# Minibinder variants against a bacterial chitin-binding protein

The target was a bacterial chitin-binding protein.

Target sequence: MMKKTVFAFTLSCLLASPAFSHGYITEPASRAANCKTGKNPAHMCGAVQWEPQSIEALSGYPEGYYPPDGQLASGGIERFLPLDVPRDNWHQMTVKPGTTMFTWKITAAHKTRNWRYYITRPDWHPGESLTRASFETKPFCFYDGKNQIPPQSVTHQCNIPERKGAQIIYGVWEIADTANSFYQVIDVRFD

Starting binder: MSREELIERLFDTIYQLIEVIREYRDLKEKYKRHPDLAAAFAQIIRVIKYLLKKIIKLIQKLRKQ

This is the structural model for those sequences.
């Protein structure tokens, strides 16, 4: 008679948890990944050191409002706001122009629309807040997700444009079966 | 005090205000069945976020001088 009612209440409580899509860039290690490993000091990192995979916000970068300008690193998530503080001393990963491998660790996989990678304009300098104007409008690398569920480790071969000095790479993992994307800032330095 | 020391103090203020936001977020959740209190906590959070934007702009001005 009412085992289904008990199951329905139980399922409703369990299904209220939206933790099924999660991932972050581990190589070159993102700002959030460097918070997890301690390459960025904890006082600059806050909560993201425990969950670098949780920077999820509405899709629409760069044409839409989300993530808001000045909150590109946090995705606009309040507990991750320390990532948006415009410091000039985030740990930088050394890169070269040309072929580089970008690796996502997918801790909870979802049907994927695409992955996109953007780089800051050549005259960008550390300490600026990150806005859409900080970045080139077109991605330098794009991978079609074909509405498929990715493996737990996804590696993309990309050709990084020529730059000098400090730059930011912005990785976007866009989900196909929700309205959300995952956002990852990578602090880099070109020799 | 040097410009660099002032900027670092402003960063410390930003981190403290982010922690205050978290505290009011917790209070808002604790008092969610009291709509007037929850709304007041939400308004306090919005004011603090506005101050964060102003402090960040001040840091940027100090760096350009």
């Amino acid at each position: 008679m009412m085992k289904k009612t008990v199951f329905a209440f139980t399922l409703s409580c369990l299904l209220a948890s939206p933790a099924f899509s999660h991932g972050y860039i581990t190589e070159p290690a993102s700002r959030a990944a460097n918070c997890k490993t301690g390459k960025n000091p904890a006082h600059m990192c806050g909560a993201v050191q425990w969950e670098p995979q949780s920077i999820e916000a509405l899709s629409g970068y760069p044409e839409g409002y989300y993530p808001p300008d000045g909150q590109l690193a946090s995705g606009g998530i309040e507990r991750f706001l320390p990532l948006d503080v415009p410091r000039d001393n985030w740990h930088q990963m050394t890169v070269k122009p040309g072929t580089t491998m970008f690796t996502w660790k997918i801790t909870a996989a979802h049907k994927t629309r695409n992955w996109r990678y953007y780089i800051t304009r050549p005259d960008w300098h550390p300490g600026e807040s990150l806005t859409r104007a900080s970045f080139e409008t077109k991605p330098f690398c794009f991978y079609d997700g074909k509405n498929q569920i990715p493996p737990q480790s996804v590696t993309h071969q990309c050709n990084i444009p020529e730059r000098k000095g400090a730059q930011i790479i912005y990785g976007v993992w866009e989900i196909a079966d929700t309205a959300n994307s995952f956002y990852q800032v990578i602090d880099v330095r070109f020799d | 005090m040097s410009r660099e020391e002032l900027i670092e103090r402003l960063f410390d203020t930003i981190y403290q205000l982010i922690e205050v936001i978290r505290e009011y977020r917790d209070l808002k959740e604790k008092y969610k069945r009291h709509p007037d209190l929850a709304a007041a906590f939400a308004q306090i959070i919005r004011v603090i976020k506005y101050l964060l934007k102003k402090i960040i702009k001040l840091i940027q001005k100090l760096r350009k001088q």

All structures and outcomes here were computed, with nothing measured in the lab.

## Helix 2 and the target's loops

Trial 1 made the swap R63W, which greatly reduced predicted binding. On binder helix 2, Arg63 had hydrogen-bonded to the backbone of target Pro86 and Gly127 and rested against Gly127. The variant could not be placed reliably on the target. Tryptophan lacks arginine's flexible reach and multiple donors, which this design may have depended on.

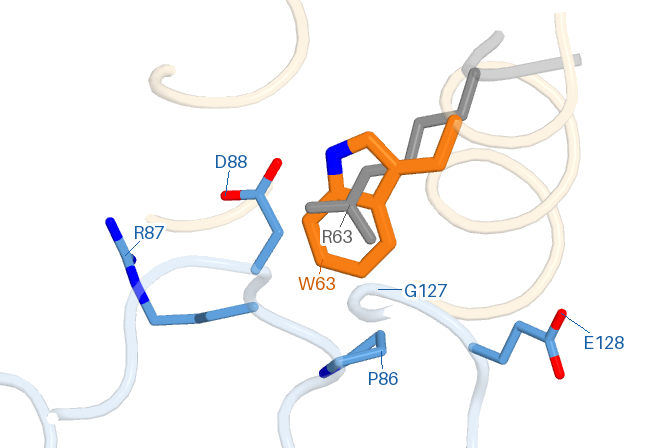
R63W laid onto the earlier pose, with the old side chain gray, the new one orange, and target residues including Pro86, Asp88 and Gly127 blue. Each close-up shows one of several predicted models, with close polar atoms joined by dashes; the text counts only contacts that most of the models share.

Once I56R was introduced in trial 2, the modelled interaction weakened. Binder Ile56, also on helix 2, had lain against target Pro86. No dependable pose emerged, but a long, charged side chain is plausibly a poor partner for a nonpolar proline ring.

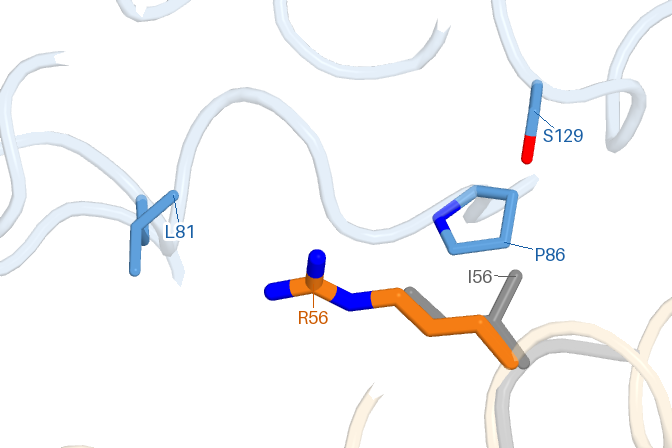
I56R laid onto the earlier pose, with target Leu81, Pro86 and Ser129.

## Around target Arg87 and Glu78

In trial 3, the model suggested that E8Q left affinity far lower than before. Glu8, on binder helix 1, had formed a salt bridge with target Arg87. Glutamine has a similar size but no charge, so losing that attraction was the likely cause, although the variant's placement was uncertain.

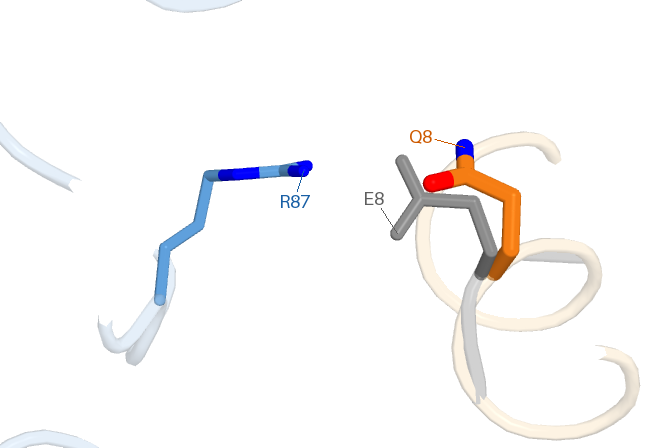
E8Q laid onto the earlier pose, with target Arg87.

Trial 4 looked at K49R, which impaired predicted binding. Lys49, on binder helix 2, had leaned on target Glu78 and formed a salt bridge with it. Arginine keeps the charge, so its broader tip may have fitted less well, but there was no trustworthy pose to check this against.

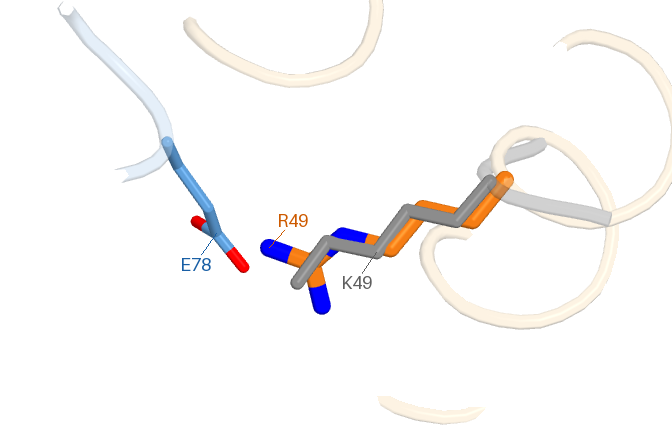
K49R laid onto the earlier pose, with target Glu78.

With E8K, Y15E, E29K and L62I in trial 5, the complex was expected to form far less readily. Binder Tyr15, on helix 1, had touched target Met44 and Val85 and hydrogen-bonded to Arg87, while binder Glu29 and Leu62 had no lasting contacts. The swaps reversed the charge facing target Arg87 and removed an aromatic ring. Either could have hurt, but neither was isolated and the pose was unresolved.

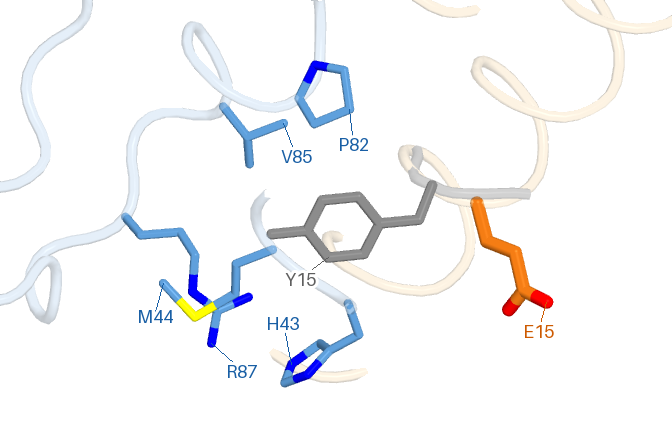
Y15E laid onto the earlier pose, with target His43, Met44, Val85 and Arg87.

## Along helix 1

In trial 6, the binder bearing F11Y, Y15D, I18W and L27R fell far below the starting design in predicted binding. Binder Phe11 had covered target Val85, Pro86 and Arg87, and binder Ile18 had met target Leu81 and Pro82. Binder Leu27 had no regular partner. Aspartate at 15 may have suited the nonpolar surface poorly, but with four swaps and no reliable pose, the cause stayed open.

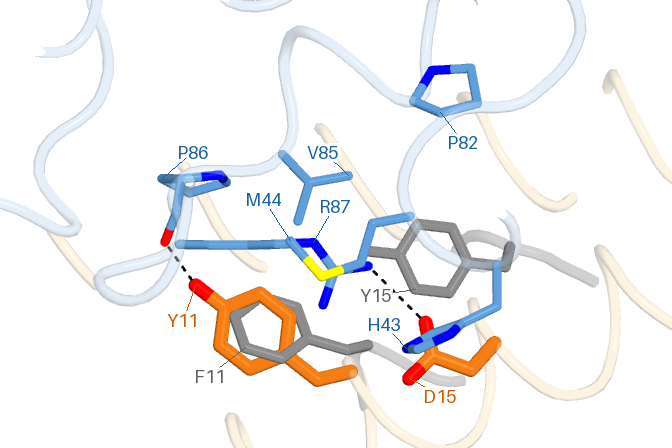
F11Y and Y15D, with target residues including Met44, Val85, Pro86 and Arg87.

The effect of R22F in trial 7 was to improve predicted binding greatly. Binder Arg22 had made no consistent contact, whereas Phe22 lay against target Arg79. A ring can cover arginine's flat tip and hydrocarbon stem, and the swap may also have eased repulsion between positive charges.

Elsewhere, binder Ile14 reached target Val85, and binder Tyr15 lost its hydrogen bond to target Arg87. Binder Arg63 gained a salt bridge with target Asp88 and stopped resting on Gly127. This became the best design so far.

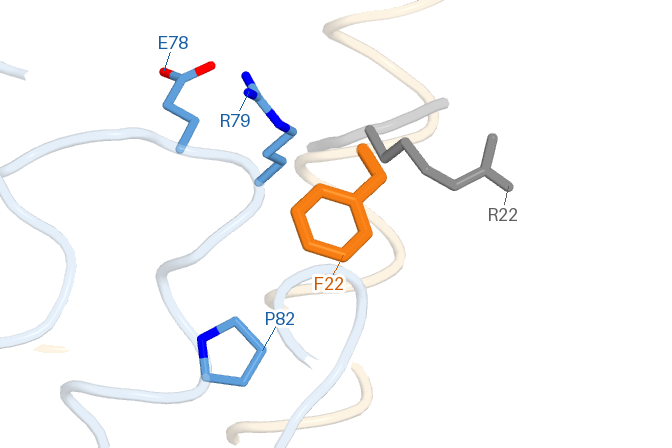
R22F, with target Glu78, Arg79 and Pro82.

Once E8Q was added to that design in trial 8, the computed interaction weakened sharply. Binder Gln8 only grazed target Arg87, where Glu8 had formed a salt bridge. Even with Phe22 present, the binder apparently still relied on this charge pair.

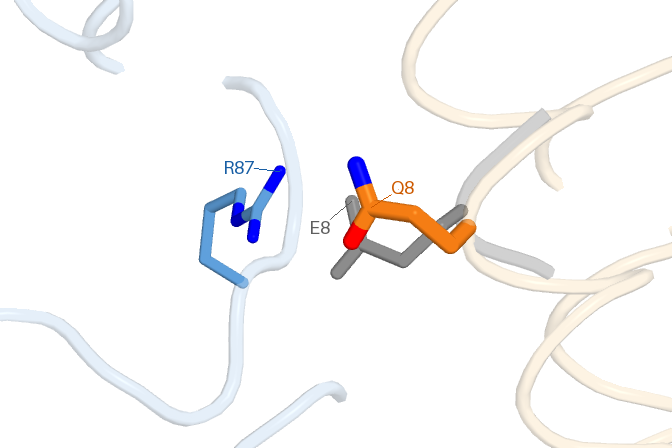
E8Q, with target Arg87.

## Around the target's Glu78–Pro82 stretch

In trial 9, the model suggested that F22K, R25I, Q60E and R63K together left affinity far lower. Binder Phe22 had covered target Arg79, and binder Arg25 had paired with target Glu78. On helix 2, Gln60 had merely brushed the target's Gly127–Ser129 loop, while binder Arg63 had engaged target Asp88 and the nearby backbone. No clear pose emerged. Returning a positive charge to position 22 was one possible cause among several.

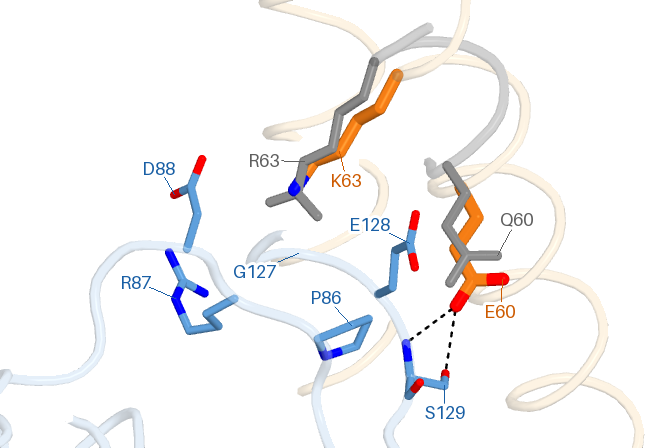
R63K and Q60E, with target residues including Pro86, Asp88, Gly127 and Ser129.

Trial 10 looked at R25S, which improved predicted binding. Binder Arg25 had formed a salt bridge with target Glu78, but also sat near the like charge of target Arg79. Ser25 hydrogen-bonded to Glu78 instead, presumably relieving the repulsion. Binder Ile21 and Arg63 gained packing against target Glu78 and Asp88 respectively, while binder Lys49 lost its packing against Glu78. R25S was carried forward with R22F.

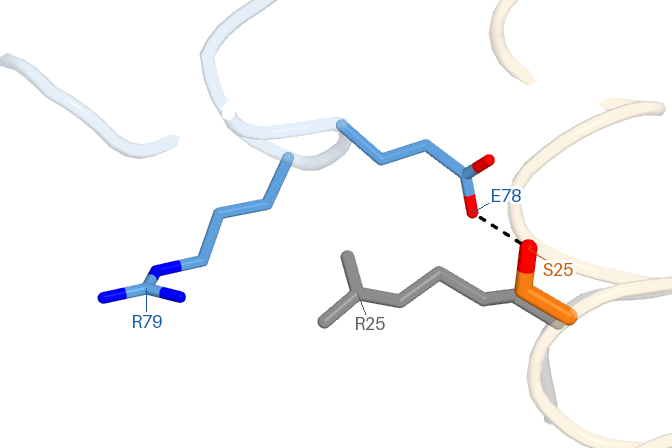
R25S, with target Glu78 and Arg79.

With I21M in trial 11, the complex was expected to form less readily. Ile21, on binder helix 1, had touched target Glu78, and the longer Met21 reached both Glu78 and Leu81. The contacts did not explain the decline, and the swap was not kept.

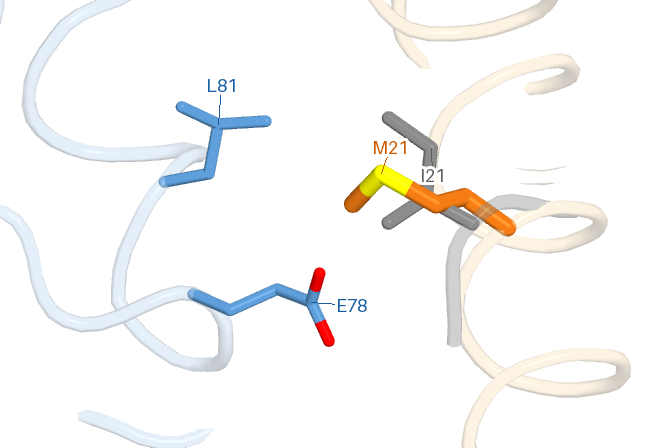
I21M, with target Glu78 and Leu81.

In trial 12, the binder bearing I18F, I21M, S25L and L52I was predicted to outperform the best design so far. Binder Phe18 kept isoleucine's contacts with target Leu81 and Pro82 and added Val85. Binder Leu25 traded serine's hydrogen bond for packing against target Glu78 and Arg79. Binder Met21 stayed on Glu78, and position 52 still had no stable contact.

Binder Tyr15 and Phe22 also reached target His43 and Pro82 respectively, and binder Asp26 formed a salt bridge with target Arg79. Binder Phe11, Ile14 and Arg63 lost their respective packing against target Pro86, Val85 and Asp88. Fuller nonpolar coverage of the target helix may explain the gain, though no single swap could be credited. All four were carried forward.

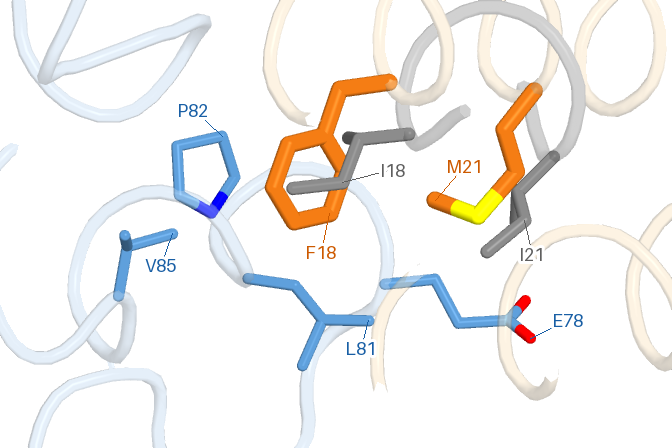
I18F and I21M, with target Glu78, Leu81, Pro82 and Val85.

## The target's Val85–Asp88 loop

In trial 13, E8Q did essentially nothing to predicted binding. The salt bridge with target Arg87 again gave way to a glancing contact. Binder Tyr15 regained its hydrogen bond to Arg87, and binder Arg63 lost its bond to the backbone of target Gly127. This swap had twice been very costly, so the remodelled helix 1 may have made the charge pair dispensable. The binder kept Glu8.

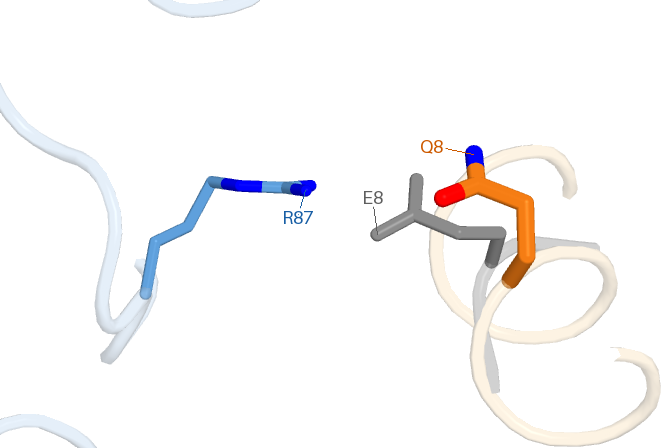
E8Q, with target Arg87.

Once R63W was introduced in trial 14, the modelled interaction persisted at about the same strength. Binder Trp63 rested on target Gly127, without arginine's hydrogen bonds to the Pro86 and Gly127 backbone. The contrast with trial 1 suggested that contacts elsewhere now held the complex well enough. The binder kept Arg63.

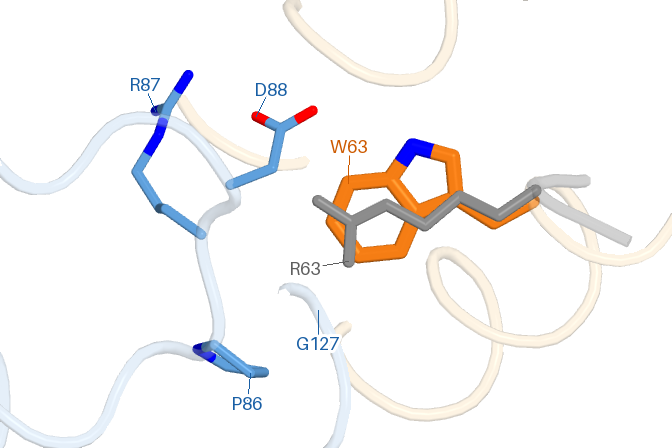
R63W, with target Pro86, Arg87, Asp88 and Gly127.

In trial 15, the binder bearing F11Y was predicted to perform like the best design so far. Binder Tyr11 preserved the ring's contacts with target Val85 and Arg87 and added a hydrogen bond to the Pro86 backbone. Binder Tyr15 also bonded to Arg87, but binder Arg63 lost its backbone bonds. These gains and losses may have cancelled, and the swap was not kept.

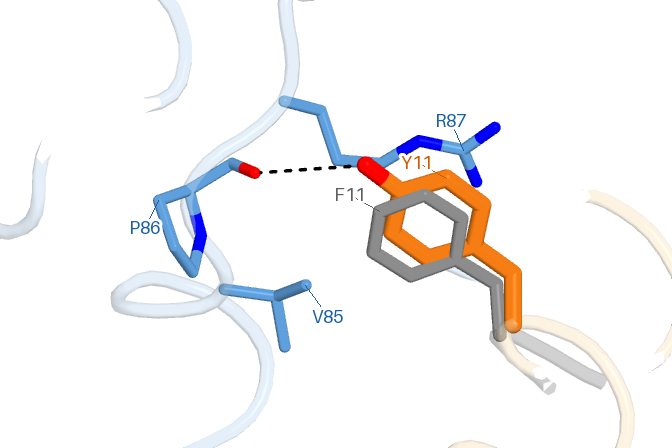
F11Y, with target Val85, Pro86 and Arg87.

## The whole interface

The best design overall came from trial 12 and carried I18F, I21M, R22F, R25L and L52I relative to the start. Its predicted binding was far better than the starting design's, and its interface was modelled with confidence.

Final binder: MSREELIERLFDTIYQLFEVMFEYLDLKEKYKRHPDLAAAFAQIIRVIKYLIKKIIKLIQKLRKQ

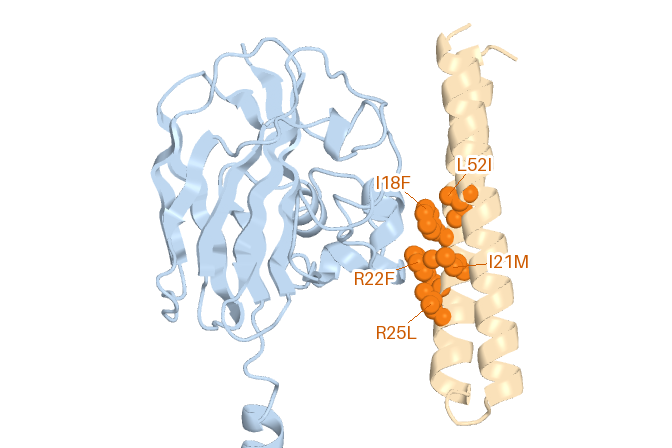
The final complex, with the target pale blue, the binder pale orange and side chains that differ from the start as orange spheres.

The predictions favored a largely nonpolar face on binder helix 1. Aromatic rings at 11, 15 and 18 surrounded target Val85, while Met21, Phe22 and Leu25 of the binder covered target Glu78 and Arg79. Phenylalanine at 22 gave the largest isolated gain, and uncharged serine beat arginine at 25. Phe18, Met21 and Leu25 succeeded only within a group, and Met21 alone was unfavorable.

Around that face, the favored design paired binder Glu8, Asp26 and Lys49 with target Arg87, Arg79 and Glu78 respectively. It also kept nonpolar Ile56 on target Pro86, and Arg63 bonded to the target's backbone. Binder Glu8 and Arg63 mattered greatly in earlier designs, but each tolerated a swap in the final one. The predictions argued against positive charge at binder positions 22 and 25, arginine at 49 or 56 and, less certainly, acidic residues at 15.